# Fitting a nanobody to a stress-response A/B barrel protein

A surface that mixes oily and polar side chains asks two things of a binder: cover the nonpolar groups closely, and leave no polar group buried without a partner. The site considered here, on a stress-response A/B barrel domain-containing protein from Bacteroidia, poses this problem across a helical surface and the strands and loop beside it. The binder is a nanobody of 116 residues.

Target sequence: MKNAPSDVLVHHVYFWLHEPDSPDAREQMQRALEELSTIETIRYAHLGVPAATESRDVVDHSYTYSLMLFFDSKEDQDSYQIDSQHLQFVEENQHLWERVIVYDSVKW

Starting nanobody: EVQLVESGGGQVETGGSLRLSCQASGSTSSINLMAWFRQRPGKEREFVATILISNGYTTYGSSVKGRFTISRDNAKSTVYLQMNSLKPEDTAVYYCYAMVGLYESWGQGTQVTVSS

Predicted structure:
Amino acid sequence: MKNAPSDVLVHHVYFWLHEPDSPDAREQMQRALEELSTIETIRYAHLGVPAATESRDVVDHSYTYSLMLFFDSKEDQDSYQIDSQHLQFVEENQHLWERVIVYDSVKW
Amino acid sequence: EVQLVESGGGQVETGGSLRLSCQASGSTSSINLMAWFRQRPGKEREFVATILISNGYTTYGSSVKGRFTISRDNAKSTVYLQMNSLKPEDTAVYYCYAMVGLYESWGQGTQVTVSS
Repeated sequence: MKNAPSDVLVHHVYFWLHEPDSPDAREQMQRALEELSTIETIRYAHLGVPAATESRDVVDHSYTYSLMLFFDSKEDQDSYQIDSQHLQFVEENQHLWERVIVYDSVKW
Repeated sequence: EVQLVESGGGQVETGGSLRLSCQASGSTSSINLMAWFRQRPGKEREFVATILISNGYTTYGSSVKGRFTISRDNAKSTVYLQMNSLKPEDTAVYYCYAMVGLYESWGQGTQVTVSS
């Protein structure tokens, strides 16, 4: 079992696009998420789509993109939040999504 | 919904100072951060300064660091940009910005002109 820093913060974001079947919207969103993931304070990033797991009442496959970011601390996430690349991400791409949900968590 | 109103722009000589204000109204408790951007003549809009509302963390563009200070008054839902040691290249329209969740709101802009 790997040792993780005790202050690790997981920032998990789910996006629902206005036009989830639009190839242009998907291309722009994927490029934007890739660029966003280069922000220096991000320890690890997973960029995803709904996995092809079985449909069950507790499984929500309805989102378009998943962004999961690991930070070594809340301070690193705060720095990410005010980073100019993060502001640019929102400015250039907010028209793509109709719904966003964020789950932030830390180790118990 | 958040609305932003800038004030404090104007004309000033090189080496002078100005203080810009941006007052937020509407659903202001939902604001994550506020920022200033500027658009110099013939240039694209560029980042100037950001303040994270929850803890006051700030970040500055390299061309203004050490000369400009962003600050806030949470009771009035207002942020300020103190601009010192102004140079002609600081001439621009300055825009207030707020991030609410993963959405943005912009002010109308205020002109700052620095004469040599």

All structures and binding outcomes described here come from computational prediction, and none has been measured. Residues are numbered sequentially along each chain, without an antibody numbering scheme.

In the starting model, the nanobody's CDR2 gathers around target D78 and I82, while framework residues F37, F47 and Y97 of CDR3 lie against target L87. Further along CDR3, the binder reaches target F15, W97 and V100. Each variant is built on and compared with the reference, meaning the best design up to that point.

## Y103G

Y103G is predicted to destabilize the complex. In the reference, this CDR3 tyrosine rests against target W97. Glycine removes the ring and makes the backbone more flexible, and the model can no longer place the binder reliably. Either effect could contribute, and the mutation is dropped.

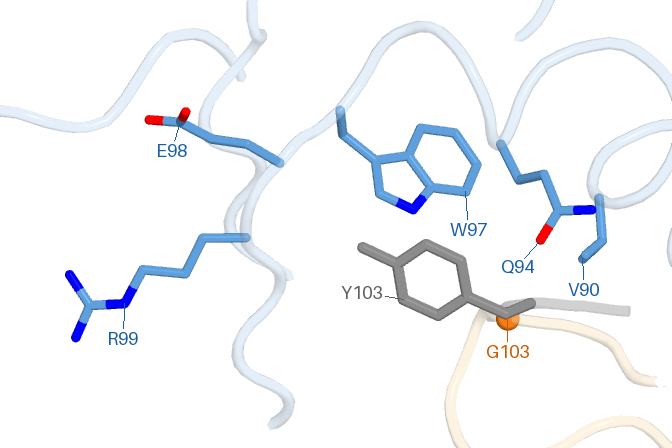
Y103G near target V90, Q94, W97, E98 and R99, with the old side chain in gray, the new residue in orange and the target in blue, as in all the close-ups. These views use one predicted model apiece and draw its polar contacts as dashes; some don't hold up in repeat predictions, and the text doesn't count them.

## L52F and Y103I

The variant combining L52F and Y103I is predicted to bind more weakly. Binder L52, in CDR2, originally lies against target D78 and I82. Phenylalanine adds bulk there, while isoleucine replaces the flat ring beside target W97 with a branched chain. No dependable binding geometry emerges, and the two effects cannot be separated. Neither mutation is kept.

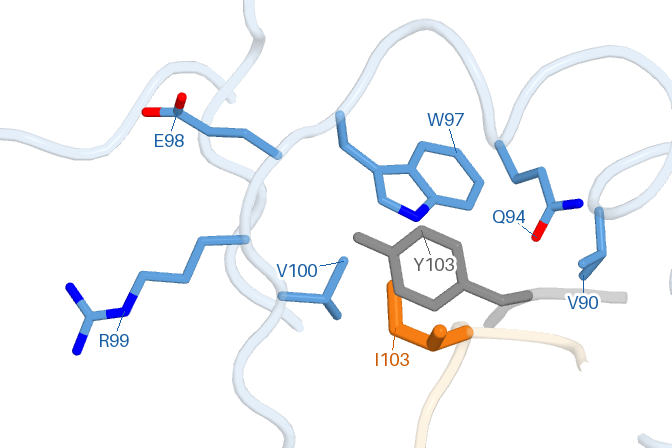
Y103I, shown with target V90, Q94, W97, E98, R99 and V100.

## M99I

Predicted binding also weakens with M99I. The CDR3 methionine touches H86, L87 and V90 on the target helix. Isoleucine is similarly hydrophobic but branches right next to the backbone, so it may fit poorly where a flexible chain lay. The variant's placement is too uncertain to confirm this, and methionine stays.

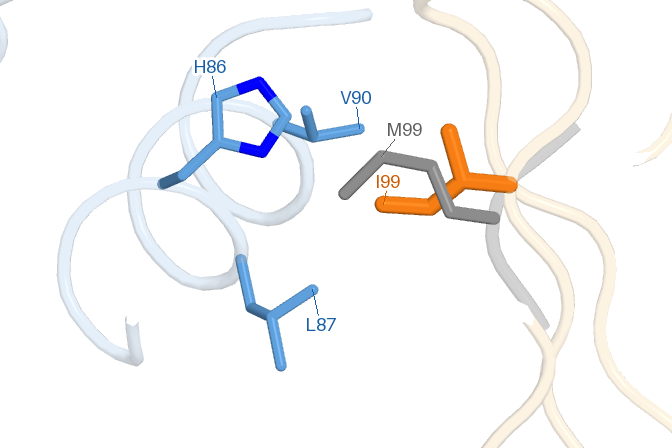
M99I beside target H86, L87 and V90.

## Y103A

With Y103A, the complex is predicted to be less stable. Alanine restrains the backbone more than glycine does, yet the binder's position is again unresolved. This suggests that losing the ring against target W97 matters, beyond any added flexibility. The reference is unchanged.

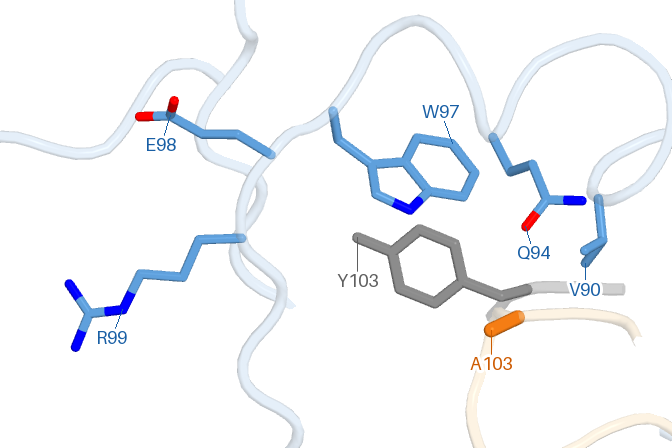
Y103A with target V90, Q94, W97, E98 and R99.

## Y103F

Y103F is predicted to stabilize the complex. Phenylalanine preserves the contact with target W97 and also touches E98, although binder F37 loses contact with target L87.

Taken together, the substitutions at position 103 suggest that an aromatic ring is useful and the hydroxyl dispensable. Tyrosine's hydroxyl has no modelled hydrogen bond to the target, so removing it may make the ring easier to bury. This variant becomes the reference.

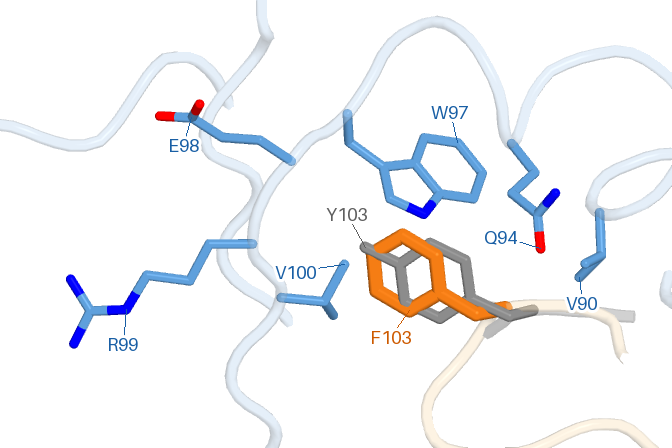
Y103F among target V90, Q94, W97, E98, R99 and V100.

## L102Y and E104A

Together, L102Y and E104A are predicted to bind much more tightly. Binder L102 touches target F15, W97 and V100 and forms a backbone hydrogen bond to W97. Tyrosine retains all of this, extends to target V13, F89, V90 and V102, and hydrogen-bonds to H11 and Y80. Its chemistry appears well matched to this pocket, with a ring for the nonpolar lining and a hydroxyl for the polar partners.

At binder position 104, alanine gives up glutamate's packing on target V90, E91 and Q94 and its hydrogen bond to the E91 backbone. The backbone bond to Q94 survives, and a negative charge leaves the vicinity of acidic E91. Elsewhere, binder F37 regains target L87, F47 reaches S84, and Y97 bonds to the L87 backbone.

The tyrosine offers the more obvious explanation, but neither mutation is tested alone. Both enter the reference.

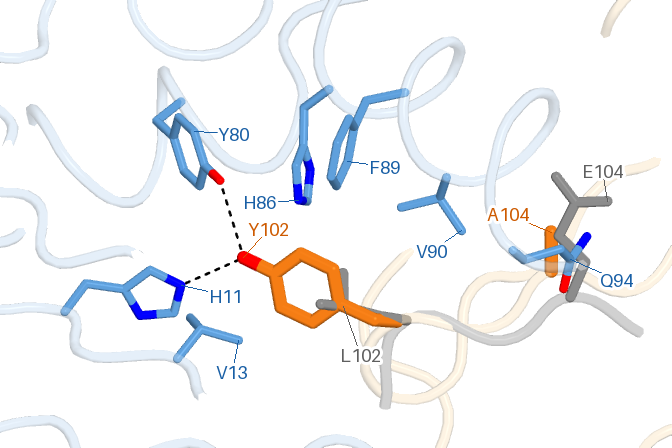
L102Y and E104A with target H11, V13, Y80, H86, F89, V90 and Q94.

## T59I

T59I is predicted to weaken binding. Threonine and isoleucine at this CDR2 position both touch target I82, so the greasier side chain finds no new partner. Binder Y102 also loses contact with target V90, which may reflect a small shift of the whole binder. The contacts give no firmer explanation, and threonine is retained.

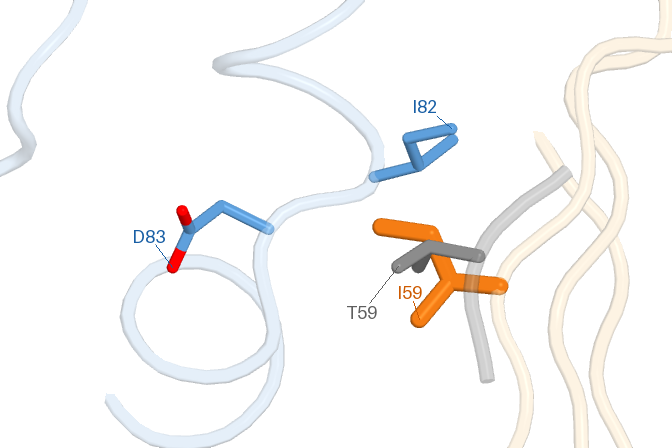
T59I next to target I82 and D83.

## L52N, Y57R, M99R and Y102L

The set L52N, Y57R, M99R and Y102L is predicted to destabilize the complex greatly. In CDR2, L52 and Y57 both cover target D78 and I82. N52 makes no lasting contact, while R57 leaves I82 and forms salt bridges with target E75 and D78, close to the like charge of K74.

In CDR3, R99 trades methionine's packing for hydrogen bonds to target H86 and the Q81 backbone. L102 reaches less of the pocket and lacks tyrosine's hydrogen bonds. Binder L33 and F47 also come away from target L87. The new polar interactions apparently fail to repay these losses, though no single mutation can be blamed. All are discarded.

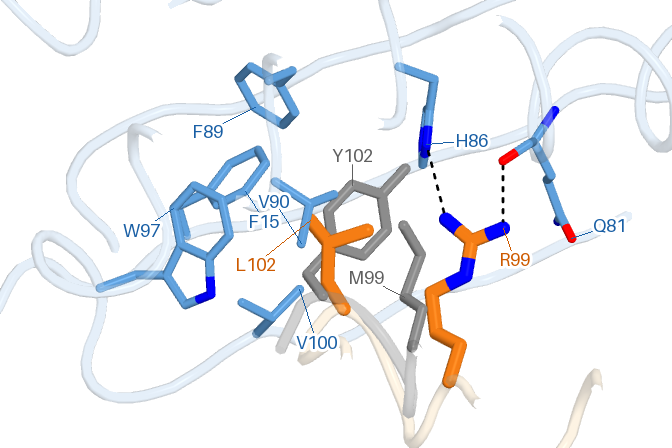
Y102L and M99R with target F15, Q81, H86, F89, V90, W97 and V100.

## N32A, L52Y, N55K and A104F

Much weaker binding is predicted for N32A, L52Y, N55K and A104F together. Alanine at CDR1 position 32 loses a marginal contact with target Q81. Y52 keeps leucine's partners, adds Q81 and hydrogen-bonds to D78. K55 replaces asparagine's hydrogen bond to D78 with a salt bridge, but sits near the positive target K74. F104 adds packing on target L87, V90 and E91.

These local gains come with losses nearby: binder F37 leaves target L87, Y97 loses its bond to the L87 backbone, and W106 loses a contact with E91. Larger side chains may be prying the framework away from the helix, so inspecting only the mutated residues would mislead. The reference stands.

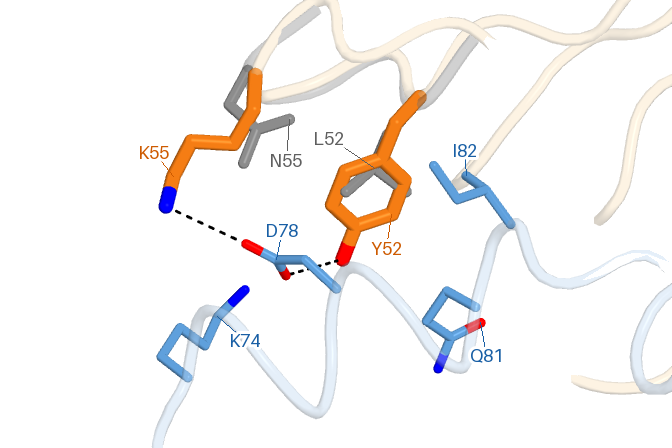
L52Y and N55K near target K74, D78, Q81 and I82.

## N32S

N32S leaves predicted binding essentially unchanged. The asparagine only grazes target Q81, and serine makes no persistent contact, so there seems to be little to lose at this edge of the interface. The reference keeps N32.

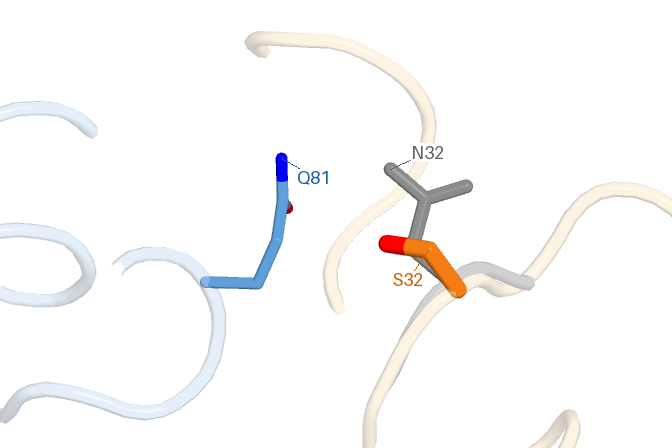
N32S beside target Q81.

## Y57L

The Y57L variant is predicted to bind more tightly. Leucine touches the same target residues as tyrosine, D78 and I82, so the contacts alone do not explain the gain. One possibility is that a compact aliphatic side chain nests more comfortably against I82. Y57L is carried forward.

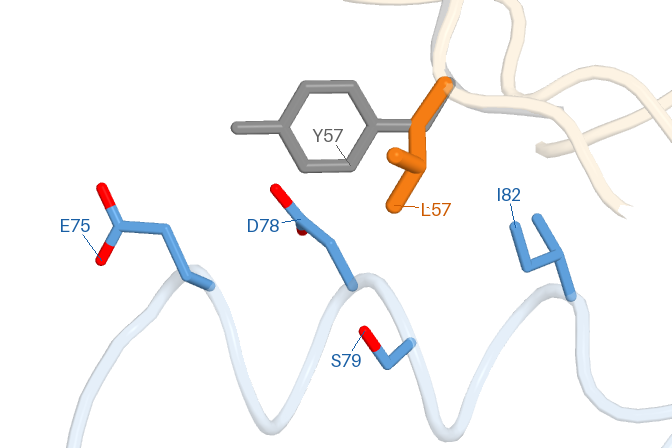
Y57L with target E75, D78, S79 and I82.

## M99Y and Y102N

Pairing M99Y with Y102N is predicted to destabilize the complex severely. Y99 keeps methionine's contacts with target H86 and V90 but loses L87. N102 retains only the backbone bond to target W97 and a contact with V100, vacating most of the pocket and losing the bonds to H11 and Y80.

Asparagine is probably too short and polar to stand in for tyrosine, although position 99 may share responsibility. Neither mutation is adopted.

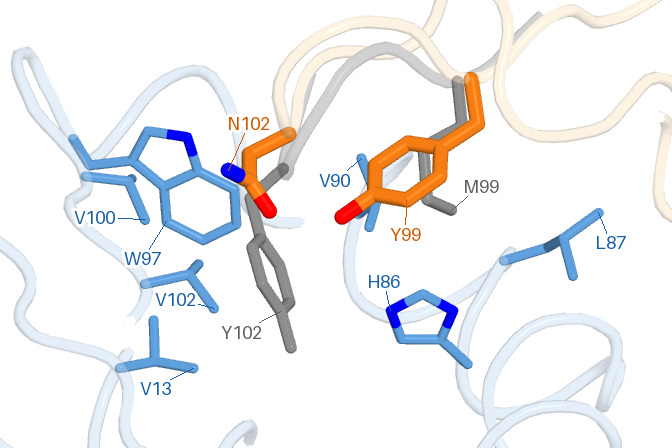
Y102N and M99Y with target V13, H86, L87, V90, W97, V100 and V102.

## N32D, L33V, T50A and M99L

The combination of N32D, L33V, T50A and M99L is predicted to stabilize the complex. D32, like asparagine, merely brushes target Q81. V33 keeps leucine's contacts with target I82 and L87 and adds Q81. A50 still touches I82 but no longer L87, and L99 keeps V90 while giving up H86 and L87. Binder F37 gains target Q88.

Several mutated residues therefore touch less of the target, even as the prediction improves. More compact side chains might let the helix settle better against the nanobody, but the credit belongs to the group. All four join the reference.

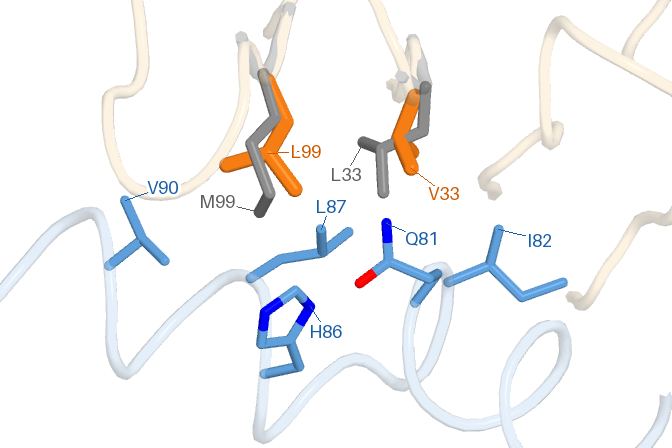
L33V and M99L against target Q81, I82, H86, L87 and V90.

## L57W, Y97N, L99K and Y102F

A variant carrying L57W, Y97N, L99K and Y102F is predicted to bind far more weakly. W57 lies on target E75, D78 and S79, abandoning I82. N97 loses both the packing and the hydrogen bond that binder Y97 makes with target L87. K99 touches more of the helix than leucine does and bonds to Q81, but brings a charge among nonpolar groups.

F102 preserves most of the pocket packing, yet loses target V90 and cannot bond to H11 or Y80. Removing a hydroxyl could well be costly here because, unlike the one at position 103, it has partners on the target. With so many simultaneous changes this remains an inference, and the set is rejected.

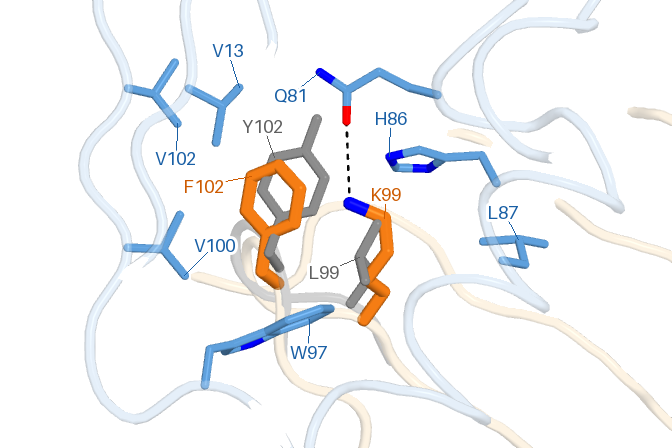
Y102F and L99K with target V13, Q81, H86, L87, W97, V100 and V102.

## L57M and L99W

L57M with L99W lowers the predicted stability of the complex. M57 adds target S79 to leucine's contacts, W99 adds H86, and binder W106 gains a hydrogen bond to E91. However, binder A50 loses target I82, F103 loses a contact with V100, and Y102 no longer bonds to Y80. The bulky tryptophan may displace CDR3, though its effect is not isolated. Both leucines remain.

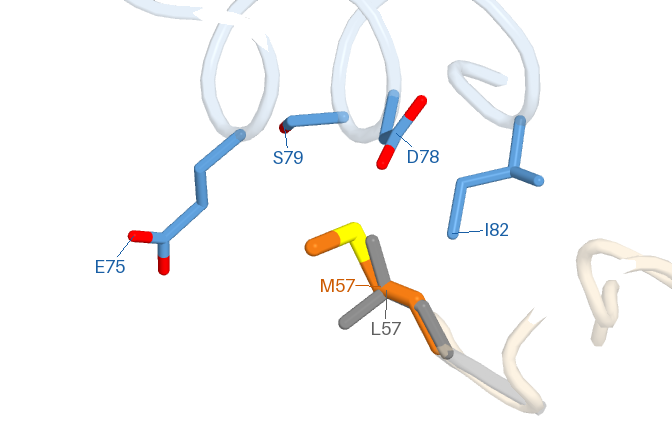
L57M near target E75, D78, S79 and I82.

## A104S

A104S has no appreciable effect on predicted binding. Serine keeps the backbone hydrogen bond to target Q94 and adds another through its side chain. That bond may simply replace one with water, yielding little net benefit. Alanine stays.

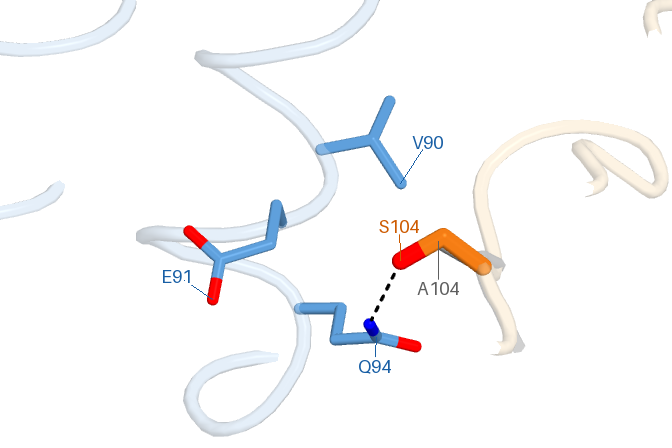
A104S beside target V90, E91 and Q94.

## The resulting design

The best design overall carries N32D, L33V, T50A, Y57L, M99L, L102Y, Y103F and E104A. It is predicted to bind much more tightly than the starting nanobody, and its interface is modelled with confidence.

Final nanobody: EVQLVESGGGQVETGGSLRLSCQASGSTSSIDVMAWFRQRPGKEREFVAAILISNGLTTYGSSVKGRFTISRDNAKSTVYLQMNSLKPEDTAVYYCYALVGYFASWGQGTQVTVSS

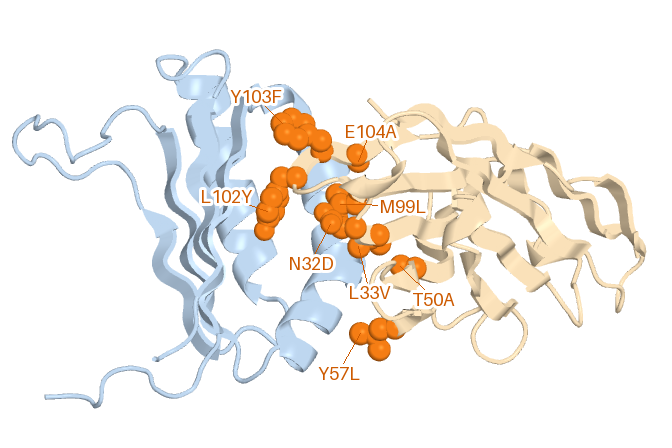
The final complex, with the target in pale blue, the binder in pale orange and the side chains that differ from the start as orange spheres.

## What this target wants from a binder

The predictions favor a CDR3 with two distinct aromatic residues. Tyrosine at binder position 102 fills the pocket around target V13, F15, F89 and W97 and hydrogen-bonds to H11 and Y80. Every variant replacing it fares much worse, though always with other mutations present. Position 103 favors phenylalanine against target W97, while alanine or serine serves at 104, whose backbone bonds to Q94.

Along the helix, the models favor close nonpolar cover of target I82, L87 and V90. Binder V33, A50, L52, L57 and L99 supply compact side chains, with T59 beside I82 and N55 bonding to D78. Binder F37, F47 and Y97 lie against target L87. Position 32 appears tolerant of small polar residues.

The predictions argue against removing the ring at 103 or placing isoleucine at 59 or 99. Less directly, they disfavor bulky or positively charged replacements along the helix, even ones that form salt bridges. An added contact is best judged by whether the rest of the modelled interface survives it.